Scientist: The target is a transcriptional regulator from Pseudomonadota, possibly a single domain of it: MSDLIHHFGANVRKLREARTWSQEQLAEHAGLNRSYVGEIERGEAIASIVTADKIARAFDVSISTLLPGAYVT

The starting design is a 124-residue nanobody: EVQLLESGGGEVQPGGSLRLSCAASGFLINYGSASWYRQAPGKQREWVSYIKSSGKTYYAESVKGRFTISRDNAKNTLYLQMSSLRAEDTAVYYCAKDFLRVISPGQVTLDTVWGQGTLVTVKP

Here is the predicted structure of the unmutated complex.
Amino acid sequence: MSDLIHHFGANVRKLREARTWSQEQLAEHAGLNRSYVGEIERGEAIASIVTADKIARAFDVSISTLLPGAYVT
Amino acid sequence: EVQLLESGGGEVQPGGSLRLSCAASGFLINYGSASWYRQAPGKQREWVSYIKSSGKTYYAESVKGRFTISRDNAKNTLYLQMSSLRAEDTAVYYCAKDFLRVISPGQVTLDTVWGQGTLVTVKP
Repeated sequence: MSDLIHHFGANVRKLREARTWSQEQLAEHAGLNRSYVGEIERGEAIASIVTADKIARAFDVSISTLLPGAYVT
Repeated sequence: EVQLLESGGGEVQPGGSLRLSCAASGFLINYGSASWYRQAPGKQREWVSYIKSSGKTYYAESVKGRFTISRDNAKNTLYLQMSSLRAEDTAVYYCAKDFLRVISPGQVTLDTVWGQGTLVTVKP
């Protein structure tokens, strides 16, 4: 469980940093609280499915892109 | 070949306006998102504006109400309309397109294509 949470947070941080967005900017783009974005990135909070969807939509990527181990064959 | 080419930079007085253009080739500007960035002398590159595939737009706080991002899909071109320009807007402006790449299950990276930049100088 904690590895999953940290993996999601690391993907969020990686994409945010690649876009050169601050945590405040990601929060605005996703409709989230800035401190909550920071907690998610550090793996200190568990993002709900709704929250993960908001983050994925902010980046304009599919939610499956951010989920660890989501490989379907 | 994937390329971005900015144009429209120049010198302008405070309060003036400019429109920057970014011609895309090798991909469609309206598939996926596109952004404008700027880099002032001696500073790190900073994000300016973002347009999603849906057309929804976002702006850095420092440019809200003054800059407008748009695109023309027929011309495959991204635009940045700048108005009420200030000395702090002086920078090289870059358009950028990122392409999402999955390295392995649960690992992602962005490959970003940058233009060469166009200089905007707002005289004091």

How does it sit on the target?

Colleague: All structures and outcomes here are model predictions, so experiments might show something different. Numbering is sequential along each chain, with no antibody scheme.

The binder's Y37, Y50, D98 and L110 surround target R19, while its S33, K52 and S53 meet target D60. Framework W47 lies against target W21, Q25 and H29, and framework K64 pairs with target E28. CDR3 also reaches target H7, K14, T65 and Y71.

Scientist: What does L100V, in CDR3, do to affinity?

Colleague: It raises predicted affinity, and this design becomes the incumbent. Leucine rests against target T65, whereas valine touches both V61 and T65. The shorter, branched side chain may fit that patch more snugly.

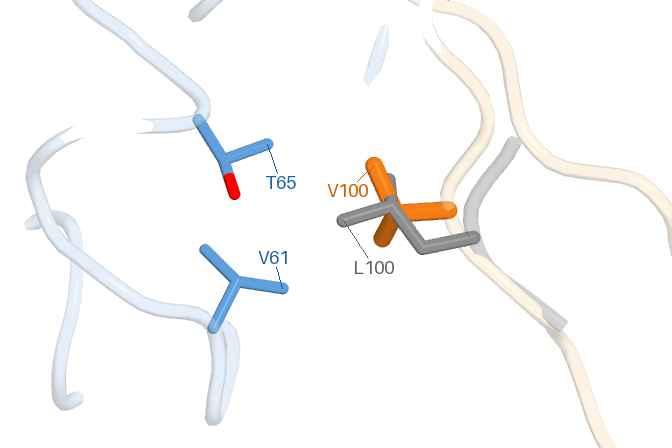
L100V beside target V61 and T65, with the old side chain gray, the new one orange and target residues blue. In every panel, a dashed line is a polar contact in that particular model; the description keeps to bonds found in a majority of the models.

Scientist: Would Y58H/T109S disrupt binding?

Colleague: Yes, predicted binding weakens. Framework position 58 still lies against target H29, and CDR3 position 109 still grazes target K14, so the contacts don't explain the loss.

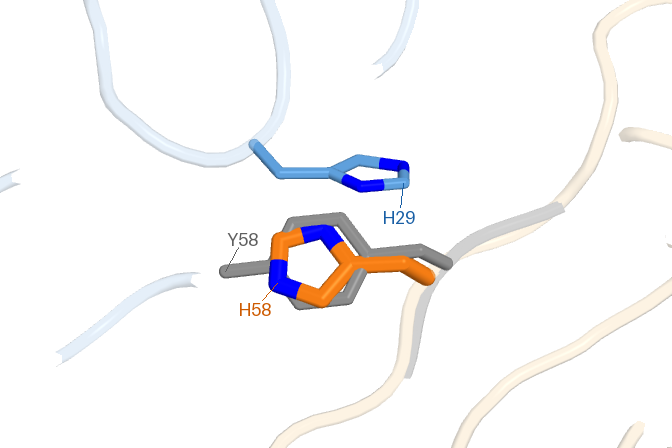
Y58H beside target H29.

Scientist: How would S33F/Y58P change engagement with the target?

Colleague: It greatly weakens modelled engagement, leaving no reliable placement for the binder. In the incumbent, CDR1's S33 touches target D60, and Y58 touches target H29. Phenylalanine may crowd the interface, or proline may distort the framework strand.

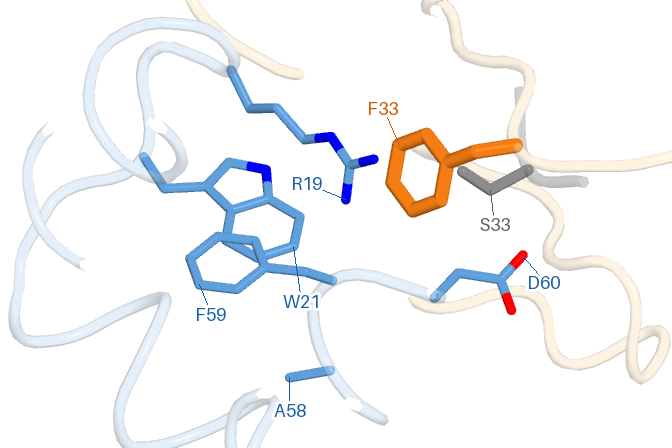
S33F with target R19, W21, A58, F59 and D60.

Scientist: Would G106Y/Q107S, in CDR3, be a gain or a loss?

Colleague: A predicted gain, so both join L100V in the incumbent. Tyrosine keeps the backbone hydrogen bond that glycine by now makes to target N11, and adds packing against target H7. Serine hydrogen-bonds to target K14, which glutamine only brushes. Either substitution, or both, could be responsible. Elsewhere, binder S33 gains a hydrogen bond to target R19, and V100 loses touch with target V61.

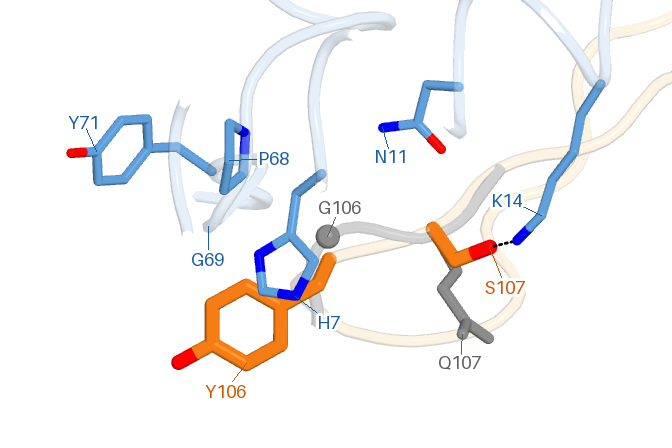
G106Y/Q107S with target residues including H7, N11 and K14.

Scientist: Which way does D98F/S104Y, also in CDR3, shift affinity?

Colleague: Sharply downward, in the prediction. Phenylalanine packs against target A18 and R19 but gives up the salt bridge to R19, and binder S33 and Y50 lose their hydrogen bonds to that arginine. This probably outweighs the new contact between Y104 and target P68.

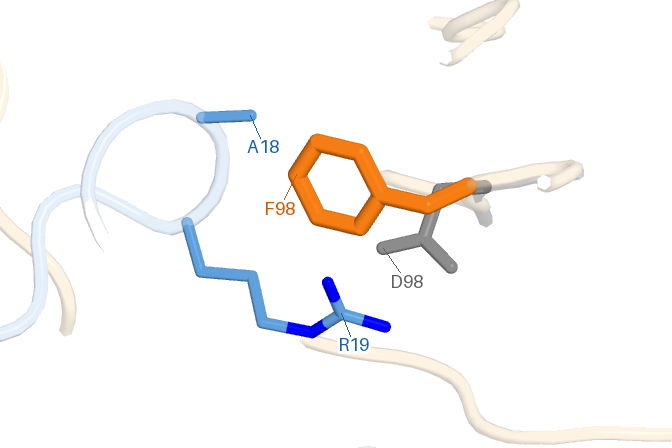
D98F beside target A18 and R19.

Scientist: Tell me what S53R/D98F does to affinity.

Colleague: It lowers computed affinity greatly. The same salt bridge and hydrogen bonds to target R19 disappear. In CDR2, arginine keeps the backbone hydrogen bond to target D60 but loses the one from serine's hydroxyl, so both substitutions may cost something.

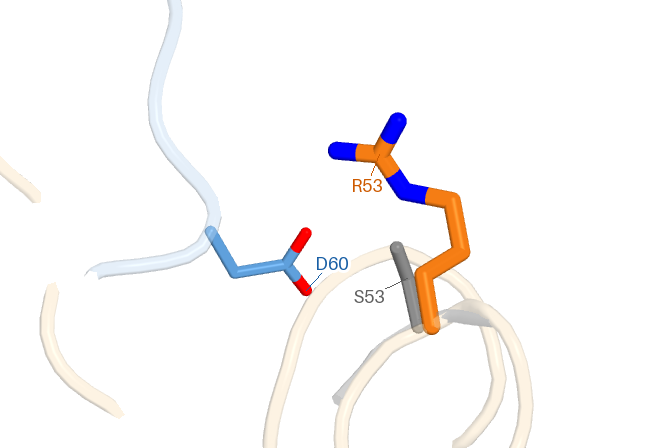
S53R beside target D60.

Scientist: What does S33R/V100Y do to affinity?

Colleague: Predicted affinity falls steeply, and no dependable pose emerges. The incumbent's S33 sits against target R19 and D60, and its V100 against target T65. Either larger replacement might overfill its site.

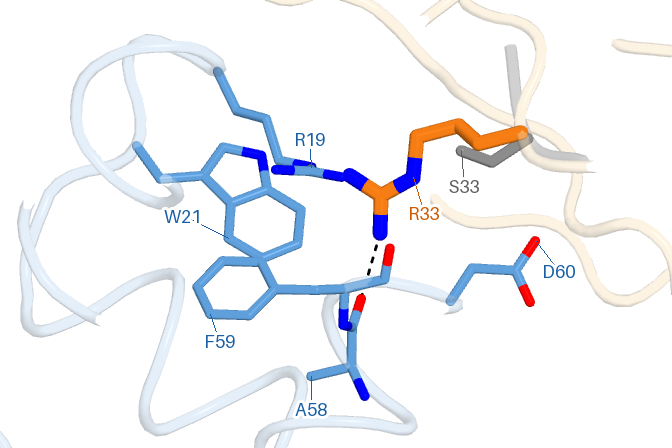
S33R with target R19, W21, A58, F59 and D60.

Scientist: Would G32D/D98I disrupt binding?

Colleague: Yes, severely, by prediction. CDR1 position 32 skims target D60 either way. Isoleucine packs against target A18 and R19, but the salt bridge goes, along with the hydrogen bonds from binder S33 and Y50 to R19. As with phenylalanine, hydrophobic contact seems a poor replacement for charge pairing.

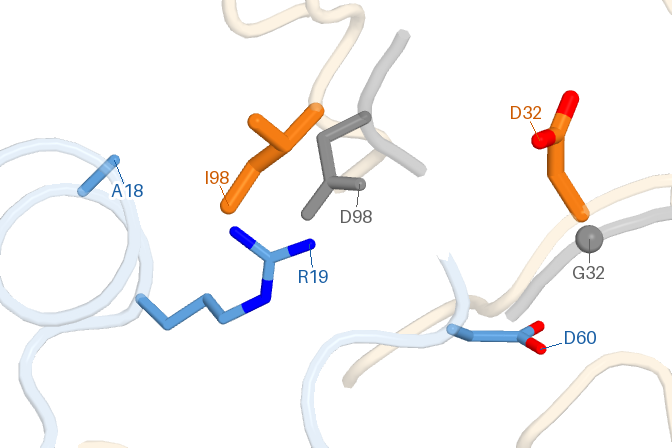
G32D/D98I with target A18, R19 and D60.

Scientist: How would L110I, in CDR3, change engagement?

Colleague: Modelled engagement is about the same, so the incumbent stays. Isoleucine keeps target L15 and A18 and trades R19 for K14. Binder S33 loses its hydrogen bond to target R19, suggesting that bond is dispensable.

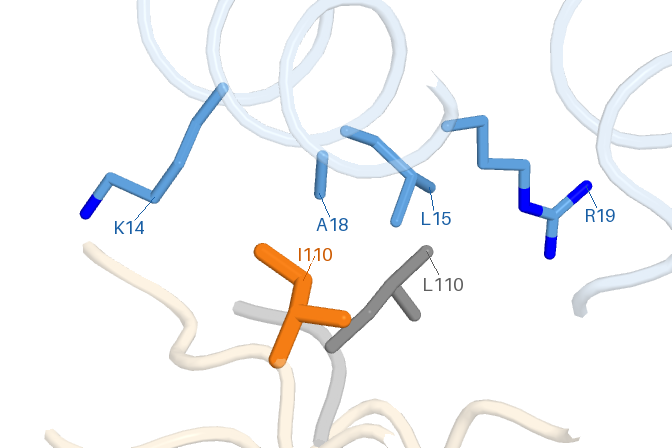
L110I with target K14, L15, A18 and R19.

Scientist: Would T109D/L110V be a gain or a loss?

Colleague: Neither, as predicted. Position 109 stays marginal, grazing target K14 instead of L15. Valine no longer reaches target R19 but still covers L15 and A18, which may be enough.

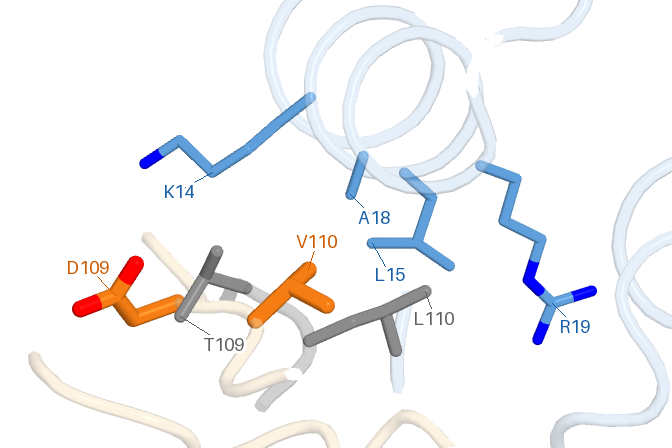
T109D/L110V with target K14, L15, A18 and R19.

Scientist: Predict which way K52Y/V108Y shifts affinity.

Colleague: Far downward is the expectation, with no trustworthy pose. In the incumbent, CDR2's K52 hydrogen-bonds to the backbone of target R57 and leans on D60. CDR3's V108 nestles against target N11 and T65. A bulky ring may not fit at one or both sites.

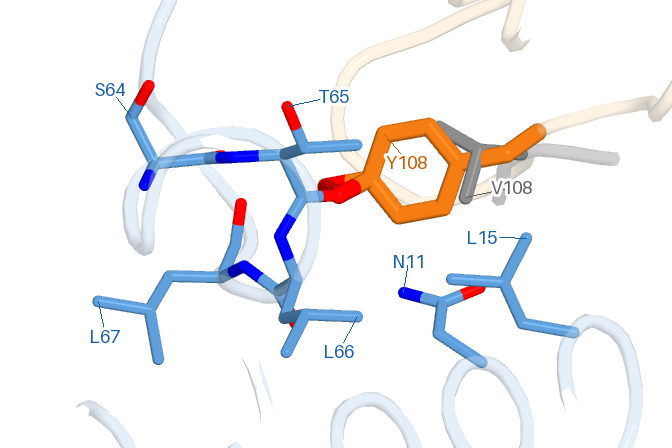
V108Y with target residues including N11, L15 and T65.

Scientist: Tell me what Y58F/T109P does to affinity.

Colleague: It lowers predicted affinity substantially. Phenylalanine still meets target H29, while proline makes no lasting contact. Binder Y106 loses its backbone hydrogen bond to target N11, and Y50 its packing on target R19. Proline may bend CDR3 out of position, though losing the hydroxyl at 58 could also matter.

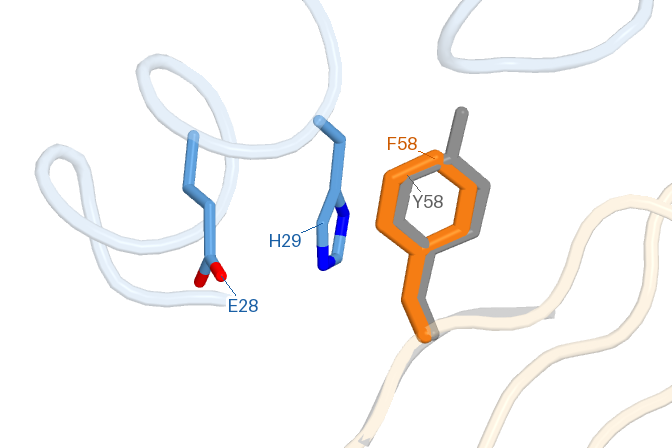
Y58F beside target E28 and H29.

Scientist: What does V102G, in CDR3, do to affinity?

Colleague: It lowers computed affinity. Valine has no consistent target contact, and glycine only brushes target Y71, yet binder Y106 again loses its bond to target N11. Glycine's flexibility may loosen a loop shape that valine supports.

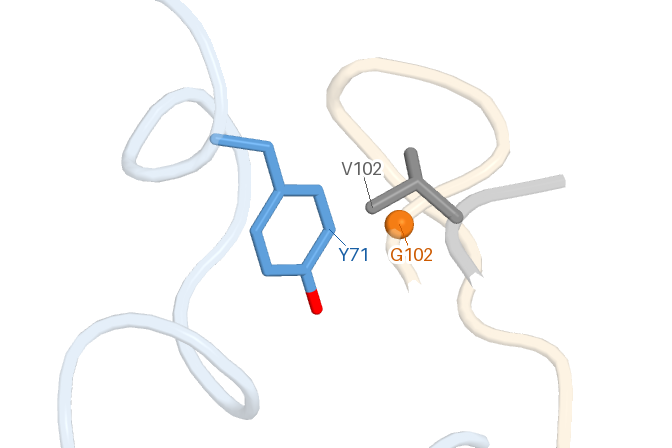
V102G near target Y71.

Scientist: Would L110D disrupt binding?

Colleague: No, predicted binding looks undisturbed, and the incumbent stays. Aspartate still touches target L15 and A18 and adds a salt bridge to R19, but binder S33 and Y50 lose their hydrogen bonds to that arginine. The gains and losses may cancel.

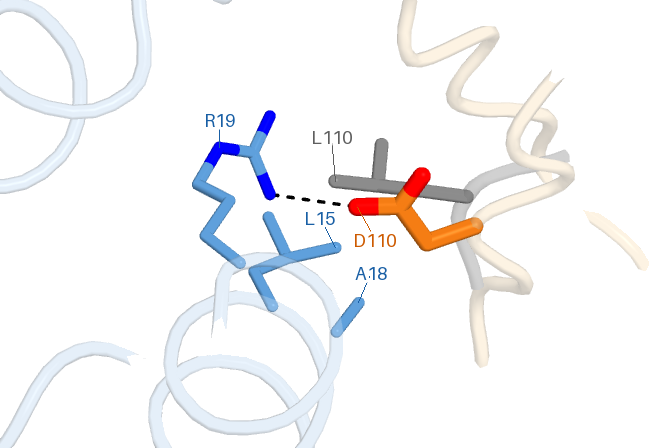
L110D with target L15, A18 and R19.

Scientist: How would Y50W/P105L change engagement?

Colleague: It weakens modelled engagement greatly. CDR2's Y50 hydrogen-bonds to target R19 and the backbone of A58 and F59. Tryptophan packs more broadly but makes none of those bonds. In CDR3, leucine keeps proline's backbone bond to target G69 but loses the one to A70. Either loss could contribute.

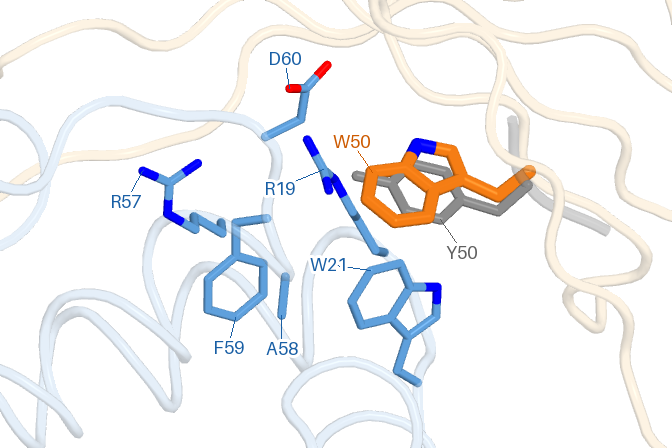
Y50W with target residues including R19, W21, A58 and F59.

Scientist: Would K52Q be a gain or a loss?

Colleague: Neither is expected. Glutamine keeps the contacts with target D60 and the backbone of R57, and adds a hydrogen bond to the backbone of A58. Donating a hydrogen bond may matter more here than carrying a charge.

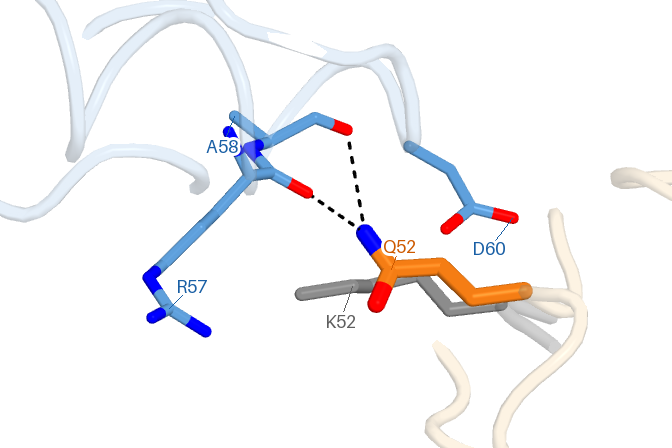
K52Q with target R57, A58 and D60.

Scientist: In which direction does G32D/S33D shift affinity?

Colleague: Steeply downward, by prediction, and the binder's placement becomes uncertain. Both positions lie beside target D60 in the incumbent, so repulsion between carboxylates is a plausible cause.

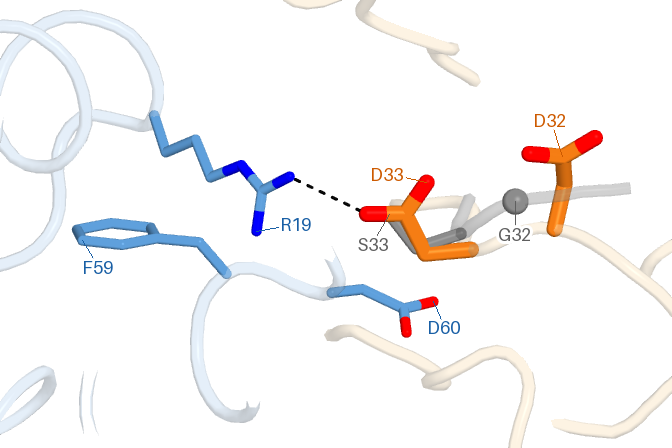
G32D/S33D with target R19, F59 and D60.

Scientist: Tell me what G32K does to affinity.

Colleague: It leaves predicted affinity essentially unchanged. Like glycine, lysine hardly touches target D60, and no salt bridge forms despite the opposite charges.

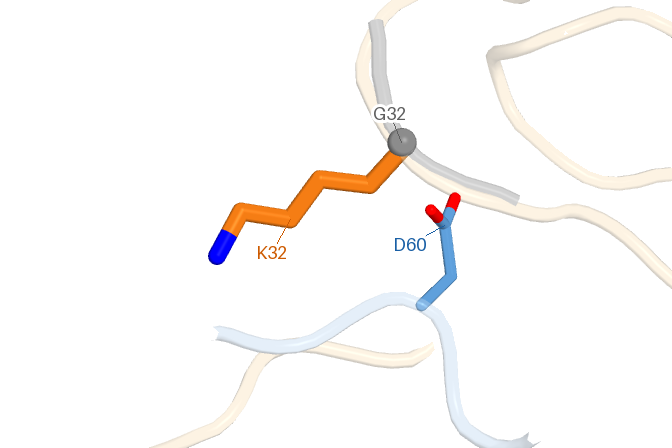
G32K near target D60.

Scientist: What does L28I, in CDR1, do to affinity?

Colleague: Nothing meaningful; computed affinity holds steady. Neither side chain makes sustained contact with the target, which probably explains the indifference.

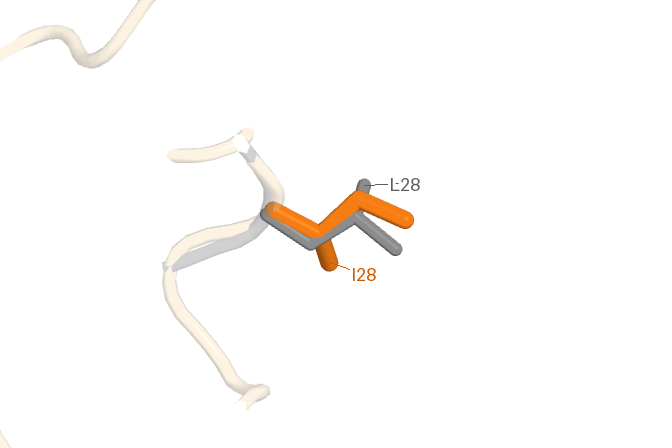
L28I, with no target residue near enough to draw.

Scientist: Which design comes out best overall?

Colleague: The incumbent, L100V/G106Y/Q107S. It is predicted to bind far better than the start, with moderate confidence in the modelled interface.

Its sequence is: EVQLLESGGGEVQPGGSLRLSCAASGFLINYGSASWYRQAPGKQREWVSYIKSSGKTYYAESVKGRFTISRDNAKNTLYLQMSSLRAEDTAVYYCAKDFVRVISPYSVTLDTVWGQGTLVTVKP

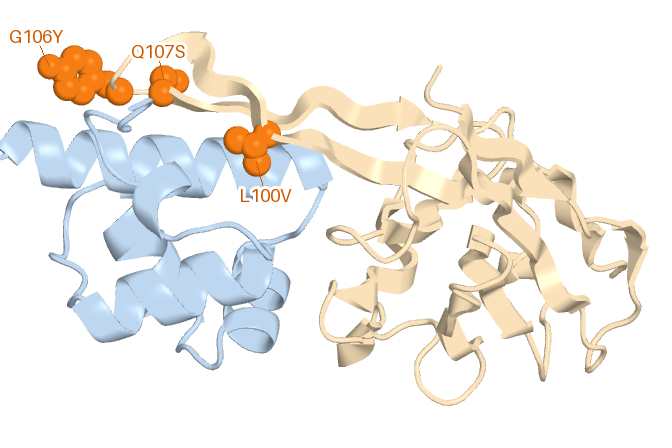
The final complex, with the target pale blue, the binder pale orange and the substituted side chains as orange spheres.

Scientist: So what does this target want from a binder?

Colleague: The predictions favor polar partners for target R19: a carboxylate at binder 98, and a tyrosine at 50 that also bonds to the target backbone. Around target D60, they favor small serines at 33 and 53 and a flexible hydrogen-bond donor, lysine or glutamine, at 52. Much of this is inferred from paired substitutions. Framework Y37, W47 and K64 keep their contacts but are untested.

In CDR3, they favor compact valine at 100 against target T65, and tyrosine at 106 together with serine at 107 along the target helix bearing H7, N11 and K14. Binder position 110 is permissive, accepting leucine, isoleucine, valine or aspartate.

They disfavor glycine at binder 102, and designs with hydrophobic residues at 98, bulk or charge at 33, tryptophan at 50, tyrosines at 52 and 108, or proline at 109. Every design replacing Y58 also fares worse, though none isolates it. Added packing is not expected to make up for dismantling the polar network around target R19.